The target is histidinol dehydrogenase from Alphaproteobacteria, possibly a single domain of the enzyme.

Target sequence: MFQLTSFEEIAGVTHGIEVLNPSLVARIRRAADQLNRHEIAAHLADAIIEAADAAHVRSFEEAQFGEASADAVVDCEYHDELAAAWSLVAAEHQLVSPDLLFGLDGLVH

Starting nanobody, numbered sequentially along the chain: QVQLVESGGGLVQAGGSLRLSCAASGFTFNPRIIAWYRQAPGKEREWVAAIIRPGFEIKYADSVKGRFTISRDNAKNTVYLQMNSLKPEDTAVYYCYVYSGRSYWGQGTQVTVSA

This is the structural model for those sequences.
Amino acid sequence: MFQLTSFEEIAGVTHGIEVLNPSLVARIRRAADQLNRHEIAAHLADAIIEAADAAHVRSFEEAQFGEASADAVVDCEYHDELAAAWSLVAAEHQLVSPDLLFGLDGLVH
Amino acid sequence: QVQLVESGGGLVQAGGSLRLSCAASGFTFNPRIIAWYRQAPGKEREWVAAIIRPGFEIKYADSVKGRFTISRDNAKNTVYLQMNSLKPEDTAVYYCYVYSGRSYWGQGTQVTVSA
């Protein structure tokens, strides 16, 4: 019997976040309770895309201006945490396999 | 299929003005970065001006501050570069750049400033 704790640990580690904000996770879980499987997957996909876009903006500012603005840094932190929380909740709903989680985290495994 | 088409380039005397336009077309257009770049003969492409979100920051290269203005019209999906007090050193091909999930470049429009 596989434990749910293993999925939660993998999801948290795959985004470089060892401990997720419990209040954020609770809010995402409540939102997911009102959603079907396709809607949860769409929220996860959107969260991942927004995190990648925020990272690109941060990198653009670093390259062009020598440092990222506070807004870009905060936006990255916010979207990274949101993507991690949706990854966790999607895994709880059996939407993301362990193999897919490893692919999302570092394109390894 | 986002496409960017620049227009408004041409020949102008020093001290003159030009307004470049970049029309964007595609399914959904919500860019995180909008910028203009330019490339003079024999030089590398250089950044000129940008509109960046979040925060909706507008930034200019030092060489154009106070002379150039970047703007956008969301209803028309069009980006503008108003260029005033033009100098011969502004002579270049000007490229529109947009980041929205990936990078998009226009084909460029020639600006030539005669002494």
């Amino acid at each position: 019997m596989f434990q749910l704790t293993s999925f939660e640990e993998i999801a948290g580690v795959t985004h470089g976040i060892e401990v997720l904000n419990p209040s954020l996770v609770a809010r995402i879980r409540r939102a997911a309770d009102q959603l079907n499987r396709h809607e949860i997957a769409a929220h996860l996909a959107d969260a991942i895309i927004e995190a990648a876009d925020a990272a690109h903006v941060r990198s653009f500012e670093e390259a062009q201006f020598g440092e990222a603005s506070a807004d870009a840094v905060v936006d990255c932190e916010y979207h990274d945490e949101l993507a991690a929380a949706w990854s966790l909740v999607a895994a709880e709903h059996q939407l993301v396999s362990p193999d897919l989680l490893f692919g999302l985290d570092g394109l390894v495994h | 299929q986002v496409q960017l088409v620049e227009s408004g380039g041409g020949l102008v005397q020093a001290g003159g003005s030009l307004r470049l336009s970049c029309a964007a077309s595609g399914f959904t257009f919500n860019p995180r970065i909008i910028a203009w770049y330019r490339q003079a003969p024999g030089k590398e492409r250089e950044w000129v001006a940008a509109i960046i979100r979040p925060g909706f920051e507008i930034k200019y290269a030092d060489s154009v501050k106070g002379r150039f203005t970047i703007s956008r019209d969301n209803a028309k999906n069009t980006v503008y570069l108003q260029m005033n007090s033009l100098k011969p050193e502004d002579t270049a091909v000007y490229y529109c750049y947009v980041y929205s999930g990936r990078s998009y470049w226009g084909q460029g429009t020639q600006v030539t400033v005669s002494a």

All structures and effects described here come from computation, not from experiment.

Design 1 makes two mutations in the nanobody, R32A and P54Y. Arg32, in CDR1, forms salt bridges with the target's Glu50 and Asp75 and lies against its Asp53 and Val57, while Pro54, in CDR2, rests on target Asp71 and Asp75. Predicted binding is reduced, and no reliable binding mode emerges. Alanine removes a positive charge from an acidic surface and tyrosine may be too bulky for the proline's place, so either could be responsible.

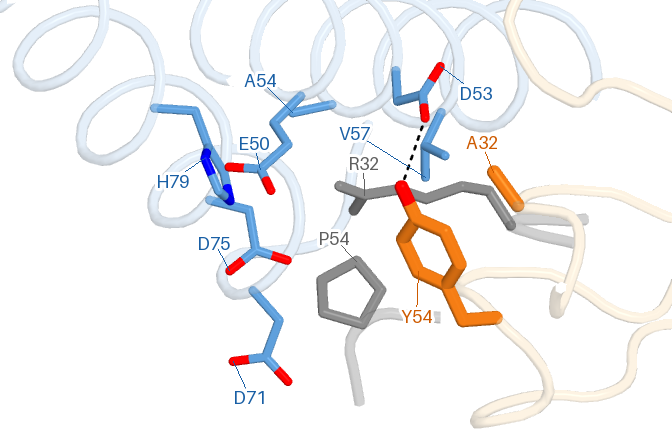
R32A and P54Y near target Glu50, Asp53, Asp71 and Asp75, with old side chains in gray, new ones in orange and target residues in blue. Only one of the repeated predictions is pictured each time, with dashes for its possible hydrogen bonds; only those that persist from model to model count as bonds in the text.

Design 2 returns to the starting nanobody and introduces I52D and R53S in CDR2. Ile52 sits against the target's Phe60, Glu61 and Phe65, whereas Arg53 only grazes target Val57. The calculation disfavors the pair and cannot place the nanobody with confidence. A carboxylate should be poorly suited to a site between aromatic rings and a glutamate, although the serine may also contribute.

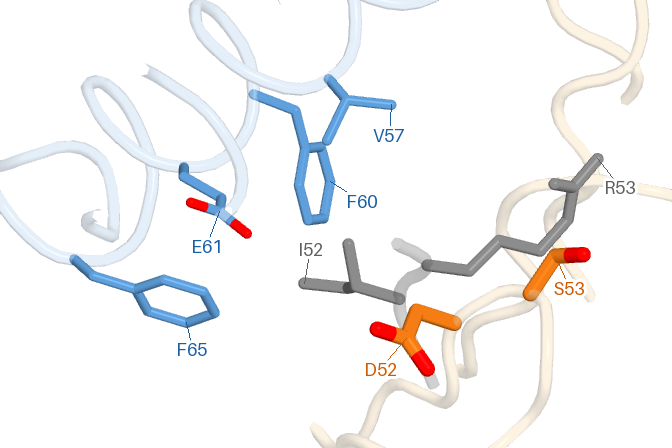
I52D and R53S, superimposed on the earlier design's pose, with target Val57, Phe60, Glu61 and Phe65.

Design 3 combines G55S in CDR2 with Y99R in CDR3. Gly55 makes marginal contact with target Asp71, and Tyr99 hydrogen-bonds to target Asp53 while packing against both that residue and His56. The result is a predicted loss, with an uncertain complex. Arginine could in principle pair with the aspartate, but it lacks the aromatic ring, and replacing glycine may also restrict the CDR2 backbone.

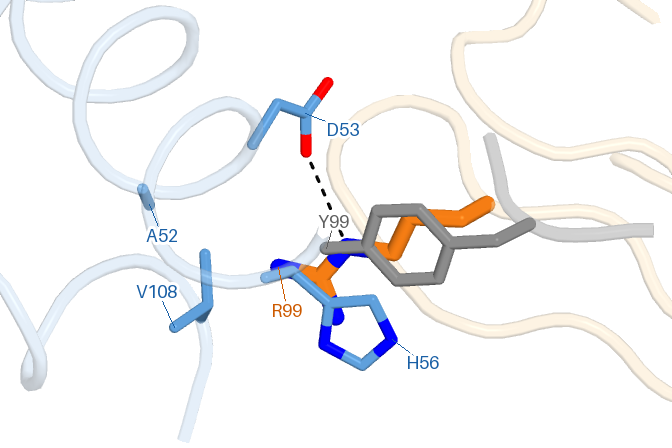
Y99R beside target Ala52, Asp53 and His56.

Design 4 carries Y99F alone, removing the hydroxyl from the tyrosine that bonds to target Asp53 and lies on His56. Predicted binding is essentially unchanged. Phe99 loses the hydrogen bond but still packs on both target residues, which suggests that the ring matters more than the hydroxyl. The starting nanobody remains the best design so far.

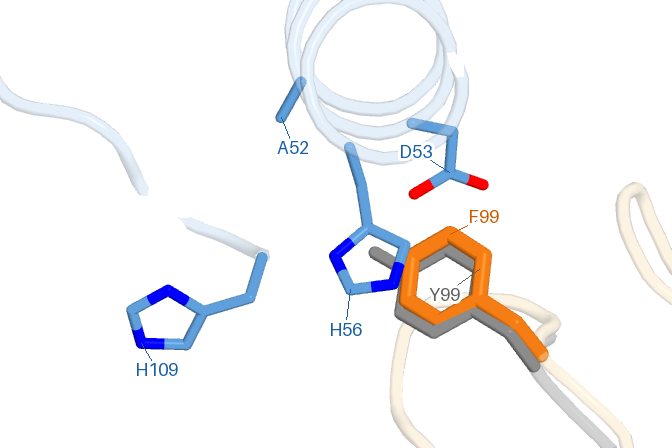
Y99F with target Ala52, Asp53 and His56.

In design 5, Y97A and S103G shorten two CDR3 residues that each just brush target His56. Predicted binding is weaker, and the nanobody has no dependable position on the target. Such light contacts do not readily explain the loss; one or both residues may help to support the shape of the loop.

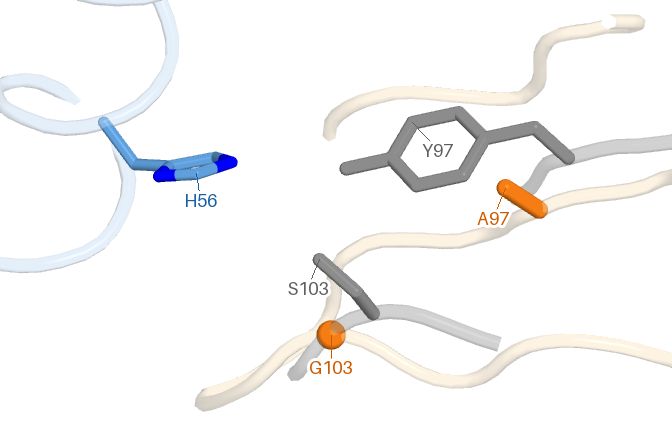
Y97A and S103G near target His56.

Design 6 uses Y99L to put a branched aliphatic side chain in place of the ring that rests on target Asp53 and His56. This mutation is disfavored by the calculation, which finds no convincing complex. Since phenylalanine is tolerated, hydrophobicity alone appears insufficient, and a flat aromatic face is probably what suits the target's histidine.

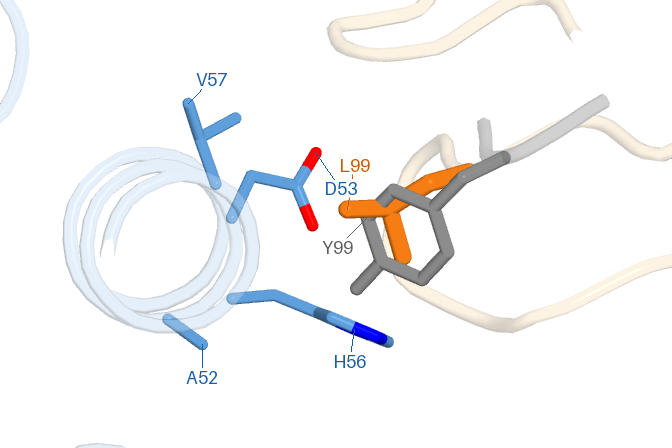
Y99L among target Ala52, Asp53, His56 and Val57.

Design 7 introduces P54V, replacing the CDR2 proline that contacts target Asp71 and Asp75. Predicted binding is improved. Val54 keeps both contacts and also reaches target Ala72. Elsewhere in the nanobody, Arg32 gains a salt bridge to target Asp53, framework Trp47 packs on target Gln64, and Glu57 hydrogen-bonds to target Ser69. A small branched side chain seems to fit this helical surface well, and removing the proline may let the loop settle more closely. This becomes the best design so far, and the following designs retain P54V.

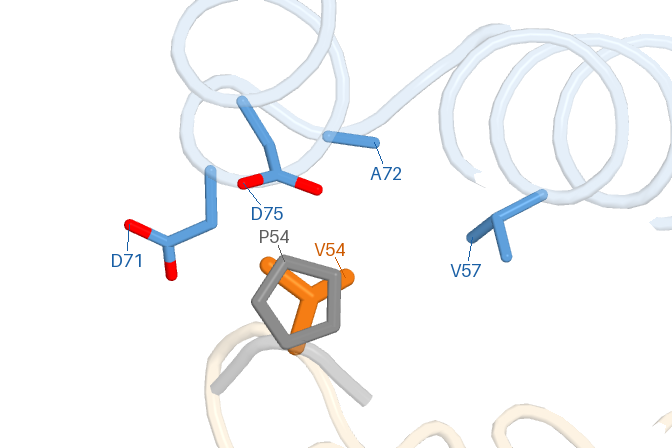
P54V facing target Asp71, Ala72 and Asp75.

Design 8 adds I52N at the CDR2 isoleucine, which now packs on target Phe60 and Phe65. A large predicted loss follows, and the binding mode is no longer well defined. Asparagine is similar in size to isoleucine but polar, so the likely cause is the loss of nonpolar packing against the two rings. Because the mutation is made alone, it shows that the model is sensitive to this position.

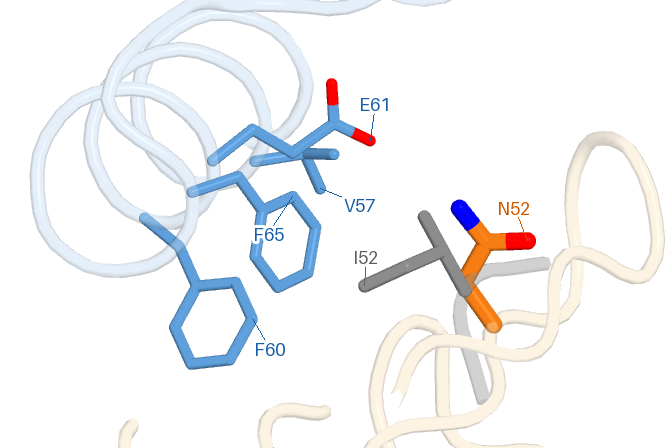
I52N, overlaid on the earlier design's pose, beside target Phe60, Glu61 and Phe65.

Design 9 pairs I52D with Y99D, replacing the nanobody's contact with target Phe60 and Phe65 and its ring against target Asp53 and His56. Predicted binding is much weaker, with no credible placement. Each mutation trades a packing side chain for a negative charge close to an acidic target residue, and their effects cannot be separated.

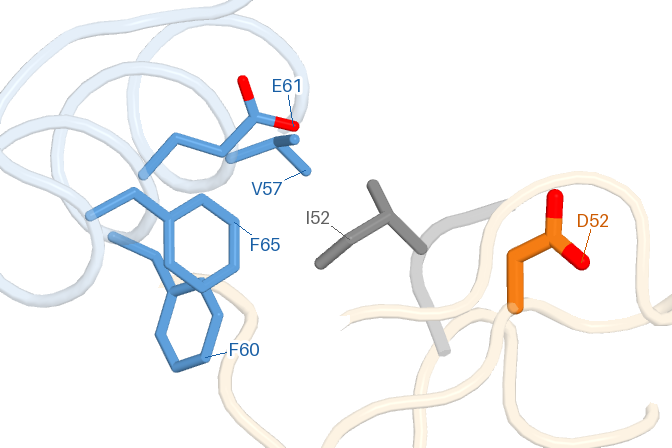
I52D, placed on the earlier design's pose, with target Val57, Phe60, Glu61 and Phe65.

Design 10 makes I52L and K59Q in CDR2. Both original residues lie against target Phe65, and Ile52 also touches Phe60. The calculation strongly disfavors the combination and leaves the complex unresolved. Leucine preserves hydrophobicity but branches differently, so shape may matter at position 52. Alternatively, the nanobody may depend on the long hydrocarbon stem or positive charge of Lys59, both of which suit an aromatic neighbor.

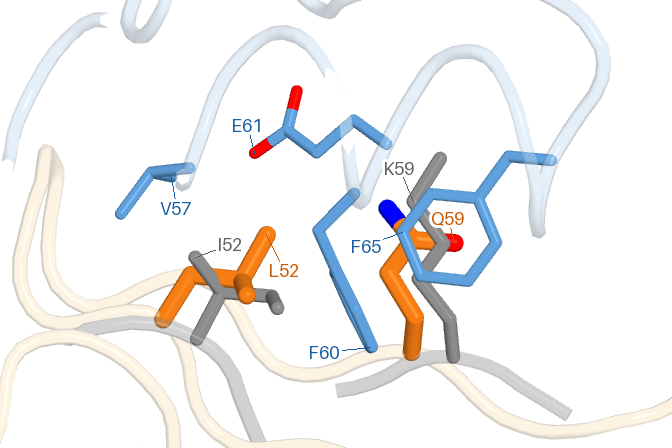
I52L and K59Q near target Phe60, Glu61 and Phe65.

Design 11 joins K59V, at the lysine on target Phe65, with Y99N, at the tyrosine on target Asp53 and His56. Predicted binding is greatly reduced, and no orientation can be trusted. Valine may be too short to reach the phenylalanine, and asparagine offers hydrogen bonding without a ring. Either shortcoming could account for the result.

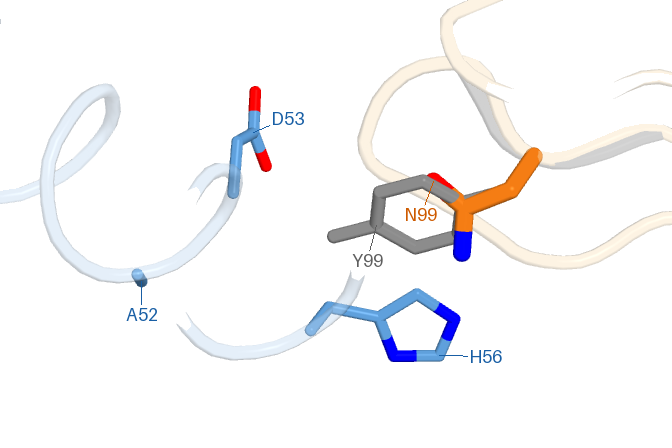
Y99N, superimposed on the earlier design's pose, with target Ala52, Asp53 and His56.

In design 12, Y99W enlarges the ring that packs on target Asp53 and His56 and hydrogen-bonds to the aspartate. There is a predicted loss, though a smaller one than in the preceding design. Trp99 still bonds to Asp53 and lies on His56, but it no longer packs against the aspartate. An aromatic residue thus preserves the binding mode, while the six-membered ring of tyrosine or phenylalanine appears to fit better than the larger indole.

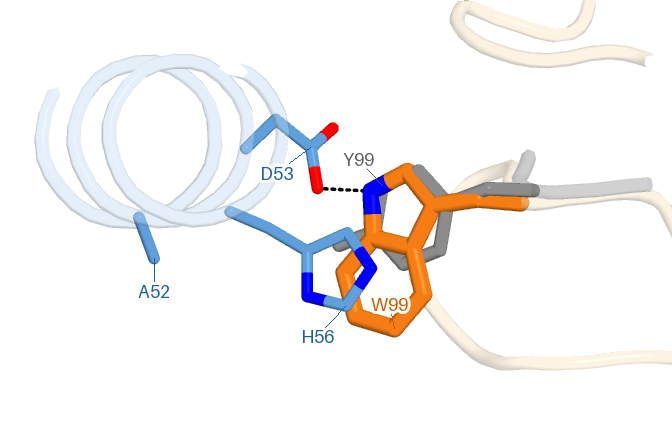
Y99W beside target Ala52, Asp53 and His56.

Design 13 combines V54I and Y99M. Val54 contacts the target's Asp71, Ala72 and Asp75, and Tyr99 contacts its Asp53 and His56. Predicted binding falls sharply, and the model finds no clear arrangement for the two proteins. Methionine's lack of a ring could be enough to explain this, as with leucine earlier, so it remains unknown whether position 54 can accept isoleucine.

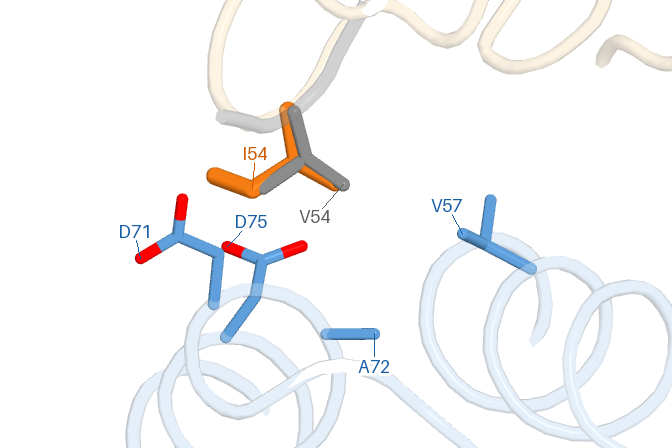
V54I with target Val57, Asp71, Ala72 and Asp75.

Design 14 carries I52Y and Y97A. In the best design so far, Ile52 packs on target Phe60 and Phe65, and Tyr97 now hydrogen-bonds to target His56. The pair is heavily disfavored by the calculation and yields no reliable complex. Tyrosine may crowd the two phenylalanines, while alanine cannot make the bond to the histidine; neither mutation is tested alone.

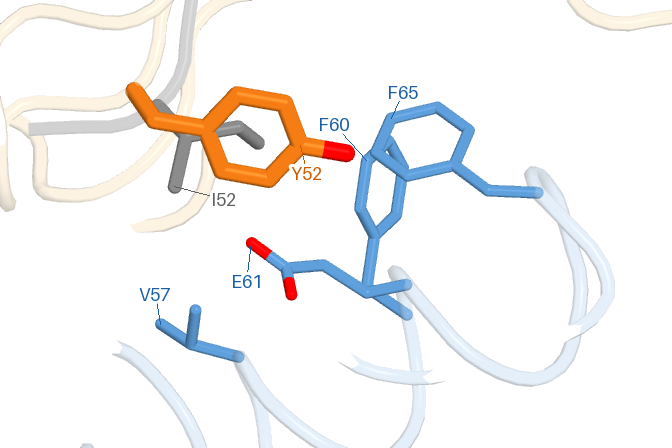
I52Y, overlaid on the earlier design's pose, near target Phe60, Glu61 and Phe65.

Design 15 introduces R32K in CDR1 and S103E in CDR3. Arg32 at this stage forms salt bridges with the target's Glu50, Asp53 and Asp75 and packs on its Asp53 and Val57, whereas Ser103 scarcely reaches target His56. Predicted binding is stronger. Lys32 keeps the bridges to Glu50 and Asp53 but gives up those contacts with Asp75 and Val57. Glu103 packs on His56, and the nanobody's Tyr97 gains contact with target Phe60. Lysine may supply enough positive charge while the longer glutamate improves packing, but the credit cannot be divided. Both mutations join P54V in the best design so far.

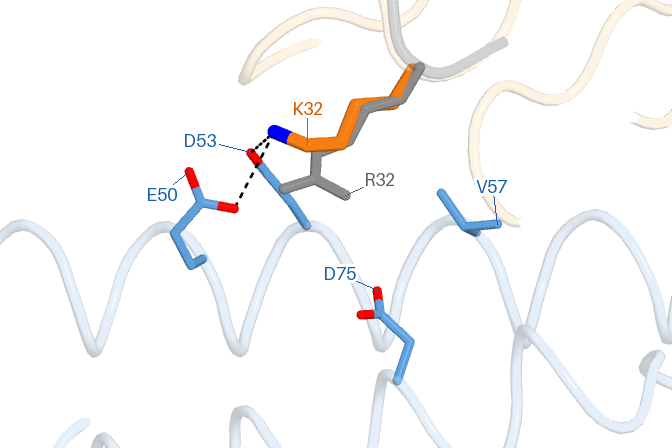
R32K among target Glu50, Asp53, Val57 and Asp75.

Design 16 adds R53E in CDR2 and G101R in CDR3. The nanobody's Arg53 has no persistent contact with the target, and Gly101 only skims target Asp53. The outcome is a predicted gain. Glu53 likewise makes no lasting contact, but Arg101 packs on target Ile49, while Lys32 loses its salt bridge to target Asp53. The arginine's long side chain plausibly extends the interface along the helix, although an indirect effect of R53E cannot be excluded. Both mutations are carried forward.

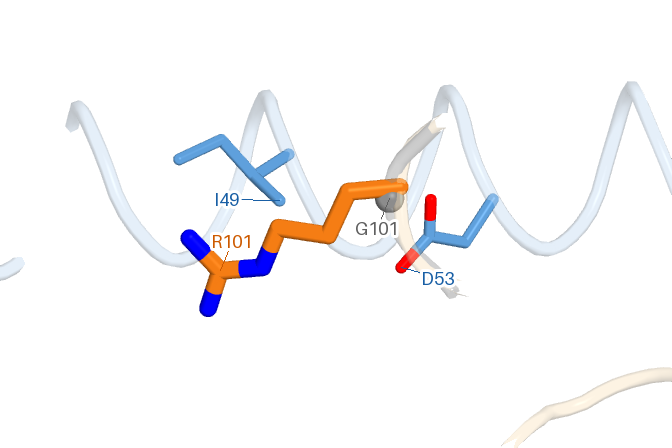
G101R with target Ile49 and Asp53.

Design 17 makes F56G in CDR2 and Y99F in CDR3. The nanobody's Phe56 does not consistently touch the target, while Tyr99 still bonds to target Asp53 and packs on it and on His56. Predicted binding stays about the same. Gly56 makes no steady contact either, and Phe99 retains the packing without the hydrogen bond. Lys32 stops packing on target Asp53, and the nanobody's Glu57 no longer lies near the like charge of target Asp71. The result again suggests that the hydroxyl at position 99 is dispensable, and neither mutation is kept.

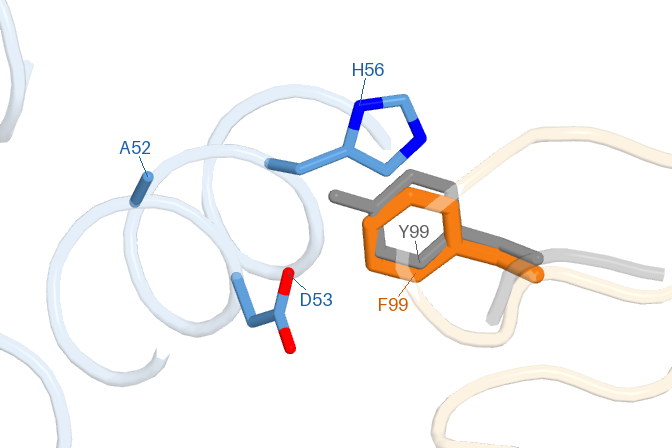
Y99F next to target Ala52, Asp53 and His56.

The best design overall is design 16, which carries R32K, R53E, P54V, G101R and S103E. Its predicted binding is much stronger than that of the starting nanobody, although confidence in the modelled interface is only moderate.

Final sequence: QVQLVESGGGLVQAGGSLRLSCAASGFTFNPKIIAWYRQAPGKEREWVAAIIEVGFEIKYADSVKGRFTISRDNAKNTVYLQMNSLKPEDTAVYYCYVYSRREYWGQGTQVTVSA

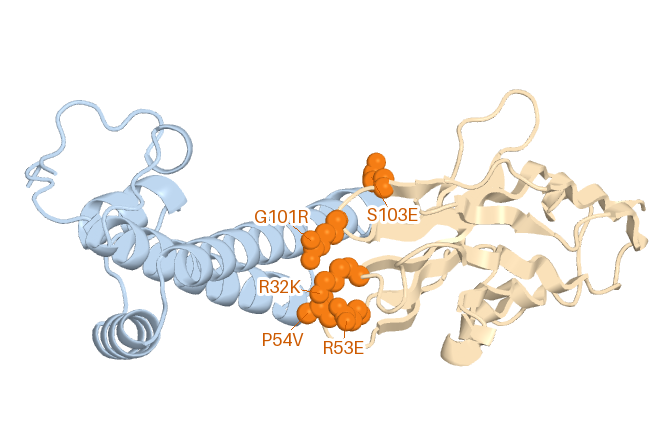
The whole final complex, with the target in pale blue, the nanobody in pale orange and side chains that differ from the start as orange spheres.

Against this acidic, largely helical surface, the predictions favor nonpolar and aromatic packing with a positive charge alongside. The target's Phe60 and Phe65 are best met by isoleucine at nanobody position 52, surrounded by Ile33, Trp47 and Lys59. Target Asp53 and His56 call for tyrosine or phenylalanine at position 99, with Tyr97 nearby. Valine is preferred to proline at position 54, against target Asp71, Ala72 and Asp75, and the higher-ranked designs all keep lysine or arginine at position 32, paired with target Glu50. Glu103 on target His56 and Arg101 on target Ile49 are also favored, though each only as part of a pair of mutations.

The calculations argue against a polar residue at nanobody position 52 and against a nonaromatic residue or tryptophan at position 99. Other replacements of Ile52, and the removal of Lys59, Tyr97 or the charge at position 32, are disfavored as well, but this evidence comes only from combined mutations.